Biochemist: The surface this nanobody covers is mostly loops, with a few helical residues, on a DUF433 domain-containing protein from Phenylobacterium sp.

The target is MPHDRIDINPRVMAGKPVIKGTRIPVEHLVRECAHGPPEWVAEQYDGLTADDVRAALAYAADHLNANRPSHAAE

The starting binder, numbered sequentially, is QVQLQESGGGLVQAGGSLRLSCAVSGSTSSIDIVGWYRQAPGKQREFVASIFDDGTTRYRDSVKGRFTISRDNAKNTVYLQMNSLKPEDTAVYYCNAGNGVYGFRKGSDGYWGQGTQVTVSS

Backbone model:
Amino acid sequence: MPHDRIDINPRVMAGKPVIKGTRIPVEHLVRECAHGPPEWVAEQYDGLTADDVRAALAYAADHLNANRPSHAAE
Amino acid sequence: QVQLQESGGGLVQAGGSLRLSCAVSGSTSSIDIVGWYRQAPGKQREFVASIFDDGTTRYRDSVKGRFTISRDNAKNTVYLQMNSLKPEDTAVYYCNAGNGVYGFRKGSDGYWGQGTQVTVSS
């Protein structure tokens, strides 16, 4: 089950990927990681864990291919 | 201009159950999440559980499977059913209401209740 900590729902944050059970966007957490490790980022939010931040990074990495043709793979 | 009133705390033996209530009143149009937090003496306040208007829930790992958060929209009340209570669950329990993005960020203002004491004896 890839990315089981991530939720995508058109009614939540206009369909942006968020941490499940929150409205914290994956992209926001990825940006925060420029300032410290996942443990530090998680401490900026009540109820967020380092594993949630790592899940956001993993999700972003799997979808971070601006050079990939949209039809290249399945 | 939002008021939160917690109730349902008390003294209970380990293994027992309590149900906390958080009544929400006032100008609630900007409120989309209600959460329960707890603070033991000399410790930082910690997240317990939260519920959004759409019914989405989240739990602290240490209470998952033992605590259930629920919402009665007709009564503007959020409940925390606490089962299989342990001495380490002893704390003052607070409810908090706010916006999901801002309500999760440390230092967010949100609206807080005055708290209700839960004491679990061994």

Structural biologist: Structures and binding effects here are all computed, not measured, and may be mistaken.

Biochemist: The first candidate carries D32I, D54N and R58E. Asp32 in CDR1 and Asp54 in CDR2 form salt bridges with target Arg23. Arg58, also in CDR2, pairs with target Asp52 and hydrogen-bonds to the Lys20 and Gly47 backbones. Positive, negative or null for affinity?

Structural biologist: Negative, by prediction, with no reliable pose. Removing three salt bridges and setting an acid against target Asp52 probably hurts.

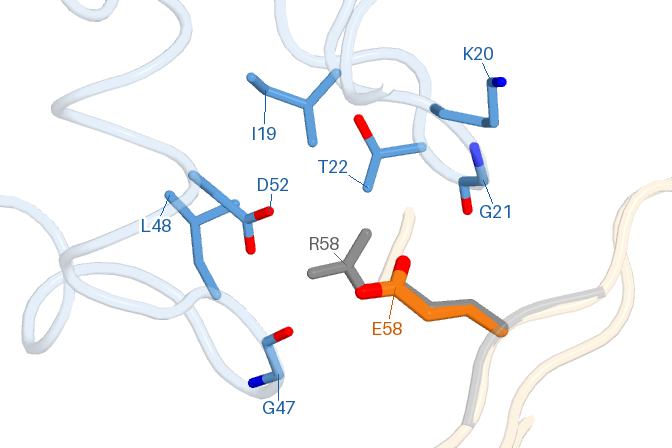
R58E on the parent's pose near target Lys20, Gly47 and Asp52, with old side chain gray, new orange and target blue. Dashes in these pictures mark polar contacts in a single prediction; only those that persist from model to model count as bonds in the text.

Biochemist: Now F104R and K106R, in CDR3. Phe104 rests on target Thr22 and Ile24, and Lys106 on Glu43 and Gln44. Gain, loss or wash?

Structural biologist: A large predicted gain, making this the parent sequence. The arginines keep only backbone hydrogen bonds, to target Asp46 and Gln44 respectively. However, framework Tyr37 now hydrogen-bonds to target Asp46, and binder Val101 and Tyr102 reach target Met13, so the loop may sit better.

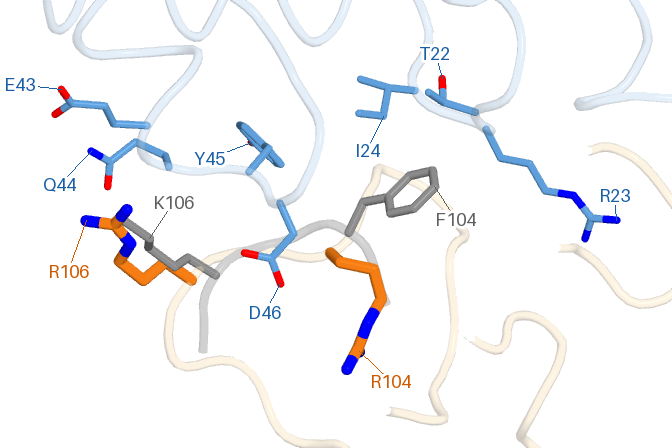
F104R and K106R near target Ile24, Gln44 and Asp46.

Biochemist: CDR2's Asp53 has no steady contact, while Arg58 pairs with target Asp52. After D53N and R58M, is binding more or less avid?

Structural biologist: Much less, the prediction says, and the pose is uncertain. Methionine cannot form that salt bridge, a plausible cause.

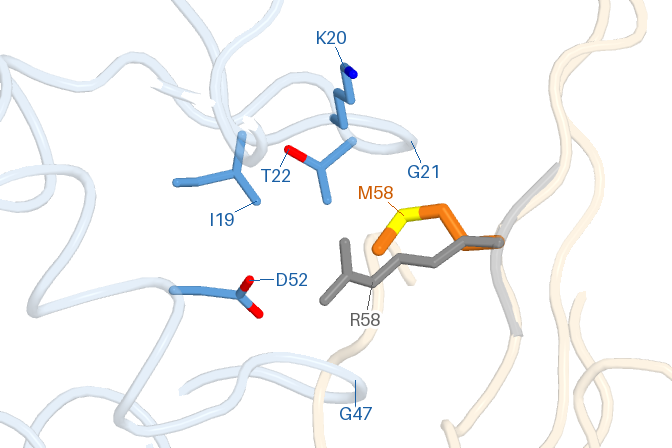
R58M on the parent's pose near target Gly47 and Asp52.

Biochemist: How do D32E, Y102K and G103L rate? Asp32 now lacks a steady partner. Tyr102 lies against target Met13, Pro25 and His28, with a backbone hydrogen bond to Arg23. Gly103 grazes target Arg23, Ile24 and Tyr45.

Structural biologist: Negative, as modelled. Leu103 meets target Ile24, but binder Glu32 and Lys102 hold nothing steadily, and Val101 and Arg104 lose contacts. Lysine probably cannot replace the ring's broad packing surface.

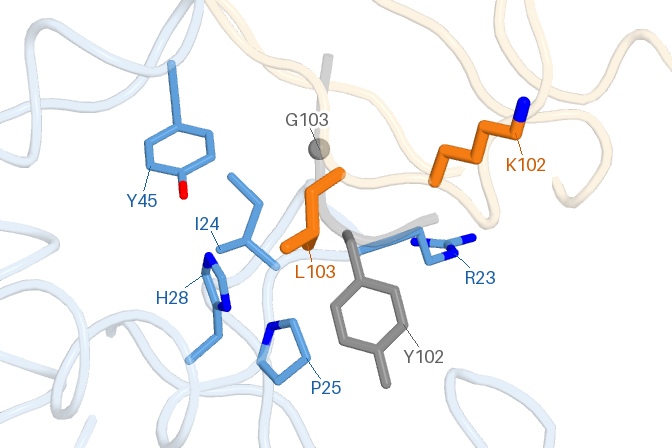
Y102K and G103L near target Ile24, Pro25 and His28, with the parent laid onto the new pose.

Biochemist: Quick check on D53F and G100D. Asp53 has no steady partner, and CDR3's Gly100 brushes target Arg23. Gain, loss or wash?

Structural biologist: A predicted loss. Phe53 reaches target Arg11 and Asp100 still only brushes Arg23, while binder Asp54 and Tyr102 lose their bonds to that arginine. Added packing apparently doesn't compensate.

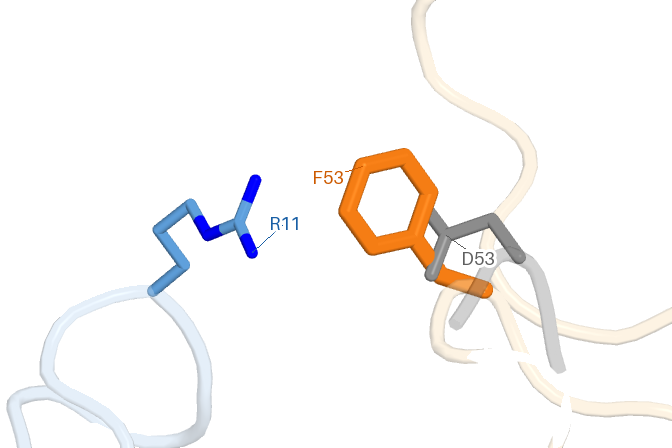
D53F beside target Arg11, with the parent laid onto the new pose.

Biochemist: Take D32Y, Y102L and R105Y. Asp32 is unengaged, Tyr102 covers target Met13, Pro25 and His28, and CDR3's Arg105 bonds to target Glu32 and Tyr45. More or less avid?

Structural biologist: Far less, by prediction, with no dependable pose. Losing the ring at 102 may matter, though the mutations can't be separated.

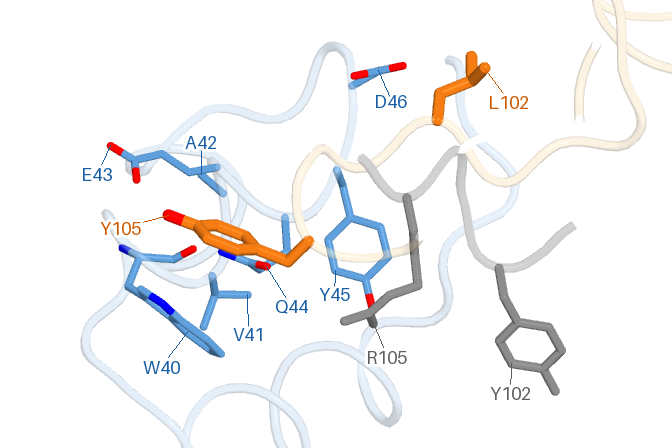
Y102L and R105Y on the parent's pose, with target Trp40 through Asp46.

Biochemist: Rate T56S, R105F and R106K. CDR2's Thr56 touches target Gly21, Arg105 pairs with target Glu32, and Arg106 bonds backbone to backbone with target Gln44.

Structural biologist: Positive in the prediction, so this becomes the parent sequence. Ser56 hydrogen-bonds to target Arg23, Phe105 lies on target Gln44, and binder Lys106 and Gly107 make backbone hydrogen bonds to target Asp46. Framework Phe47 also meets that aspartate. Together these seem to outweigh the lost salt bridge.

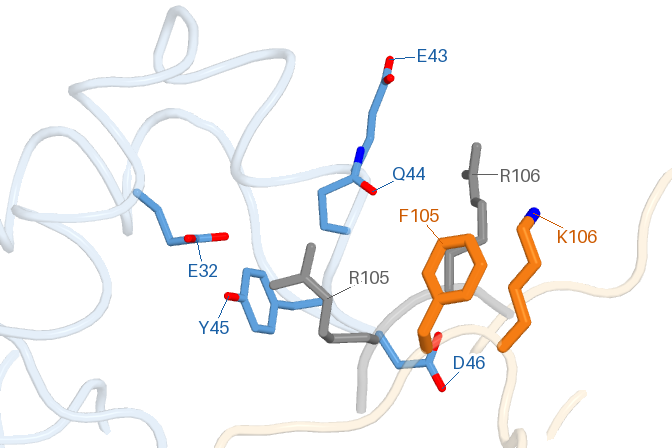
R105F and R106K near target Glu32, Gln44 and Asp46.

Biochemist: F105A and G107E alter those CDR3 contacts with target Gln44 and Asp46. Gain or loss?

Structural biologist: A heavy predicted loss, without a trustworthy pose. Alanine offers little packing, and glutamate may repel target Asp46.

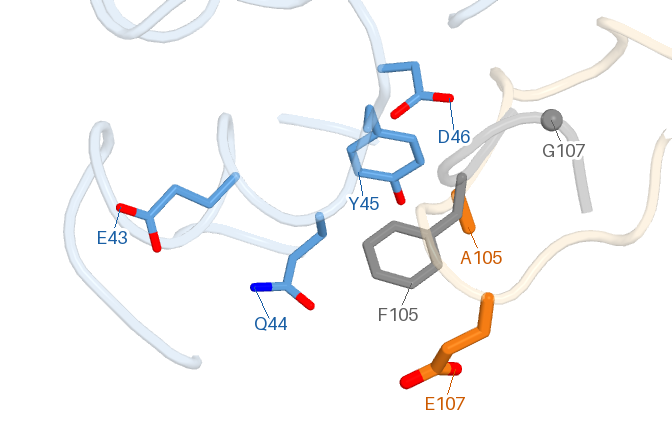
F105A and G107E near target Gln44 and Asp46.

Biochemist: Arg58 pairs with target Asp52, though close to the like-charged target Arg5, and Phe105 covers target Gln44. Is binding more avid after R58Y and F105Q?

Structural biologist: Much less avid, as computed, and the binder finds no clear placement. Losing the charge, the ring at 105, or both could explain it.

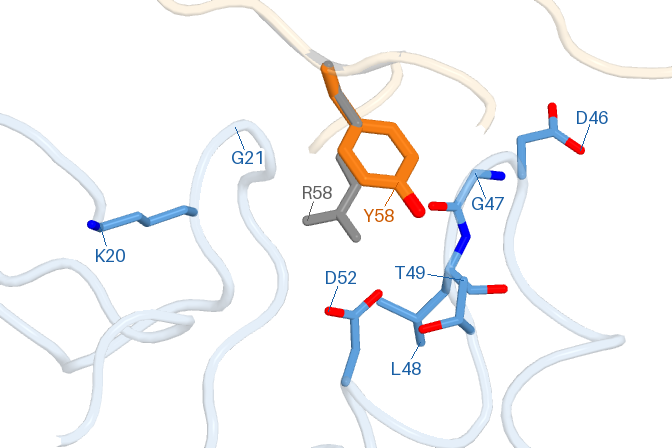
R58Y on the parent's pose near target Gly47 and Asp52.

Biochemist: Asp54 pairs with target Arg23, and Tyr102 covers target Met13, Pro25 and His28. Are D54L and Y102E positive or negative?

Structural biologist: Strongly negative in the model, with an unresolved pose. A salt bridge goes and a charge faces a largely nonpolar patch, both likely costs.

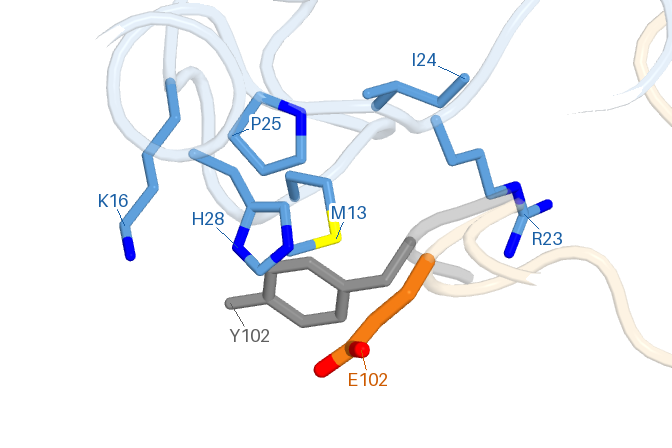
Y102E near target Met13, Pro25 and His28.

Biochemist: R58H and K106R change the partners of target Asp52 and Asp46. Gain, loss or wash?

Structural biologist: A large computed loss, again without a reliable pose. Arg106 was tolerated earlier, so I suspect the short, mostly neutral histidine.

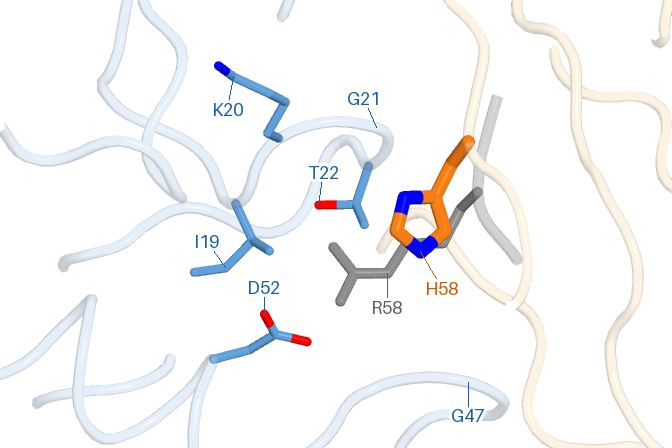
R58H near target Gly47 and Asp52.

Biochemist: Gly100 and Gly103 skim target Arg23, the latter also Ile24 and Tyr45. More or less avid with G100D and G103D?

Structural biologist: Predicted to be far less, with no settled placement. The loop may need glycine's small size or flexibility.

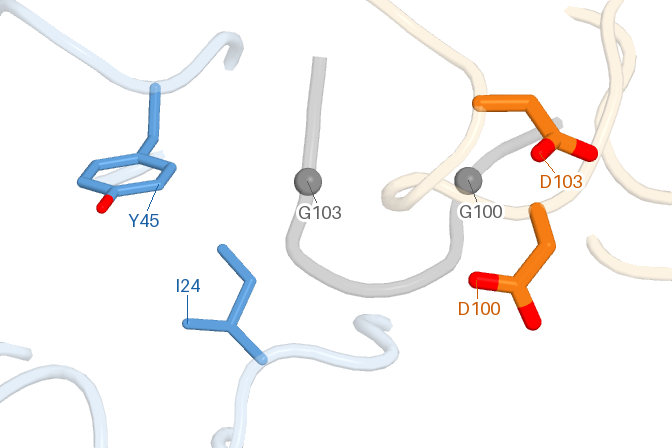
G100D and G103D on the parent's pose near target Ile24 and Tyr45.

Biochemist: Rate R58K and R104F. Arg58 pairs with target Asp52, while Arg104 lies against target Asp46 and bonds to its backbone.

Structural biologist: Strongly negative, by prediction. Lys58 keeps the salt bridge and Phe104 the contacts with target Asp46, yet binder Val101, Tyr102 and Phe105 each lose an interaction. That suggests CDR3 shifts, perhaps because of Phe104.

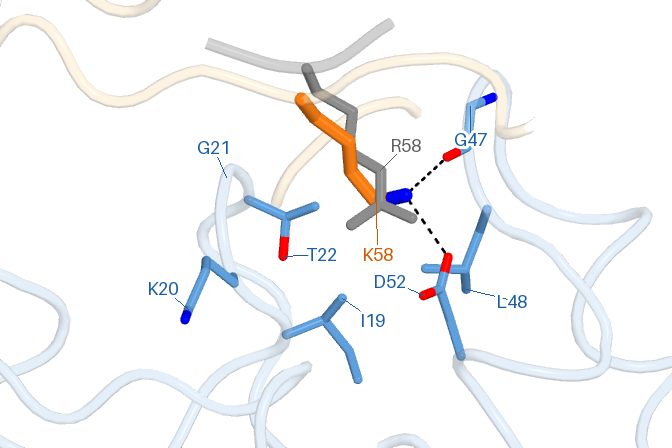
R58K near target Thr22, Gly47 and Asp52.

Biochemist: Asp54 pairs with target Arg23, and CDR2's Thr57 grazes target Gly21. Are D54T and T57L a gain, loss or wash?

Structural biologist: A large modelled loss, with the pose in doubt. Like asparagine and leucine at 54, threonine lacks the charge that probably holds target Arg23.

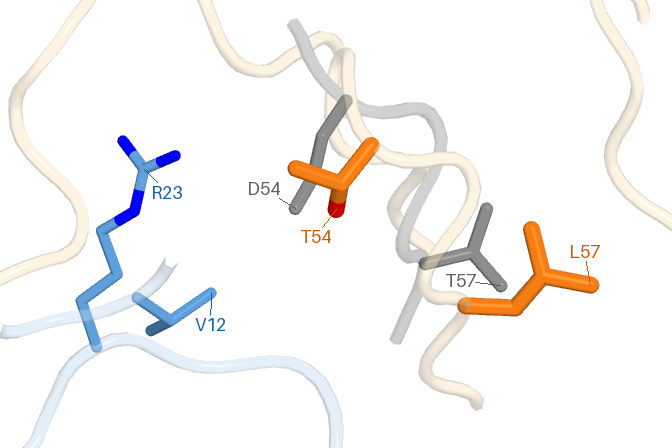
D54T and T57L near target Val12 and Arg23.

Biochemist: Arg58 pairs with target Asp52, and Val101 touches target Met13. More or less avid after R58I and V101A?

Structural biologist: Much less is expected, and no convincing pose emerges. Isoleucine has no charge and alanine less nonpolar reach, so both may contribute.

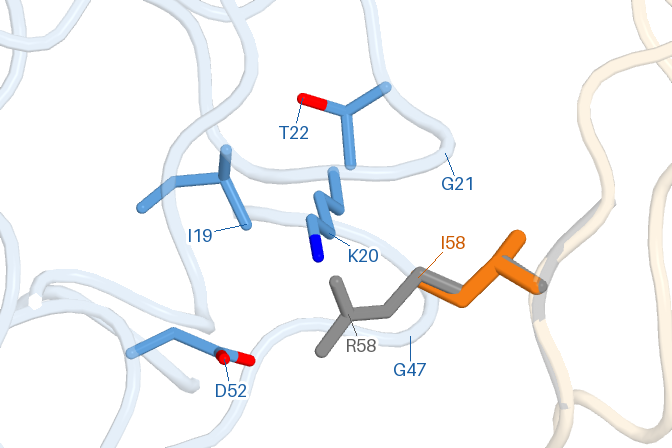
R58I on the parent's pose near target Gly47 and Asp52.

Biochemist: How do T57G and R58K rate? Thr57 skims target Gly21, and Arg58 pairs with target Asp52, near Arg5.

Structural biologist: Positive, as predicted, giving a new parent sequence. Gly57 still only skims the surface. Lys58 keeps the salt bridge and the hydrogen bond to target Gly47, and lies along Gly21, Thr22 and Gly47 without the close approach to Arg5. Either mutation could be helping, but lysine's success here points to Phe104 as the earlier problem.

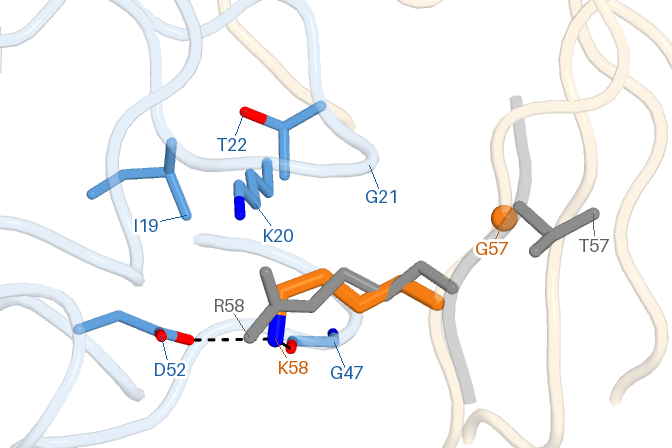
T57G and R58K near target Gly21, Gly47 and Asp52.

Biochemist: CDR2's Phe52 spans target Gly21, Thr22 and Arg23, and Arg104 rests on target Asp46. Gain or loss for F52M and R104S?

Structural biologist: A large predicted loss, with no secure pose. Methionine lacks the flat ring and serine the length and charge, so either could be responsible.

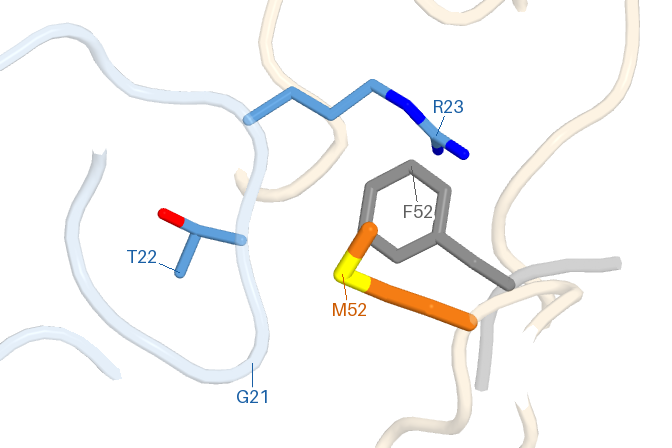
F52M near target Gly21, Thr22 and Arg23.

Biochemist: Which design comes out best?

Structural biologist: The one carrying T56S, T57G, R58K, F104R and R105F. It is predicted to bind far better than the start, with a confidently modelled interface.

Its sequence is QVQLQESGGGLVQAGGSLRLSCAVSGSTSSIDIVGWYRQAPGKQREFVASIFDDGSGKYRDSVKGRFTISRDNAKNTVYLQMNSLKPEDTAVYYCNAGNGVYGRFKGSDGYWGQGTQVTVSS

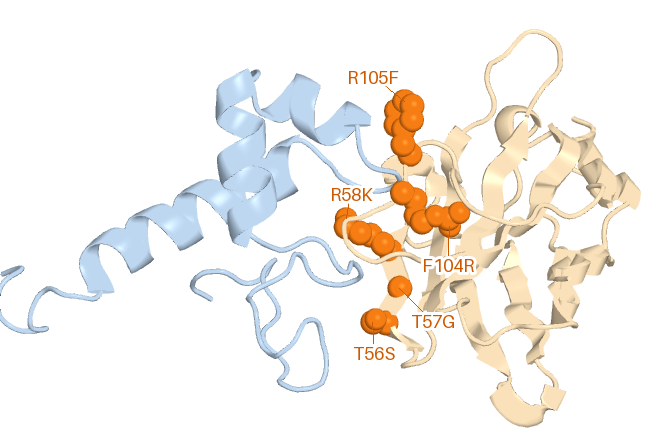
The final complex, target pale blue and binder pale orange, with changed side chains as orange spheres.

Biochemist: What does this target want from a binder?

Structural biologist: The predictions favor matched charges in CDR2: an acid at 54 for target Arg23, and lysine or arginine at 58 for target Asp52. They favor rings at 52, 102 and 105, over target Gly21 to Arg23, Met13 and Pro25, and Gln44 respectively, with Val101 also on Met13. Target Asp46 is a hub for binder Tyr37, Phe47, Arg104 and backbone hydrogen bonds involving 106 and 107. They disfavor neutralizing 54 or 58, replacing Tyr102 or Arg104, and putting acids in place of CDR3's glycines. Since every candidate combines mutations, each preference remains an inference.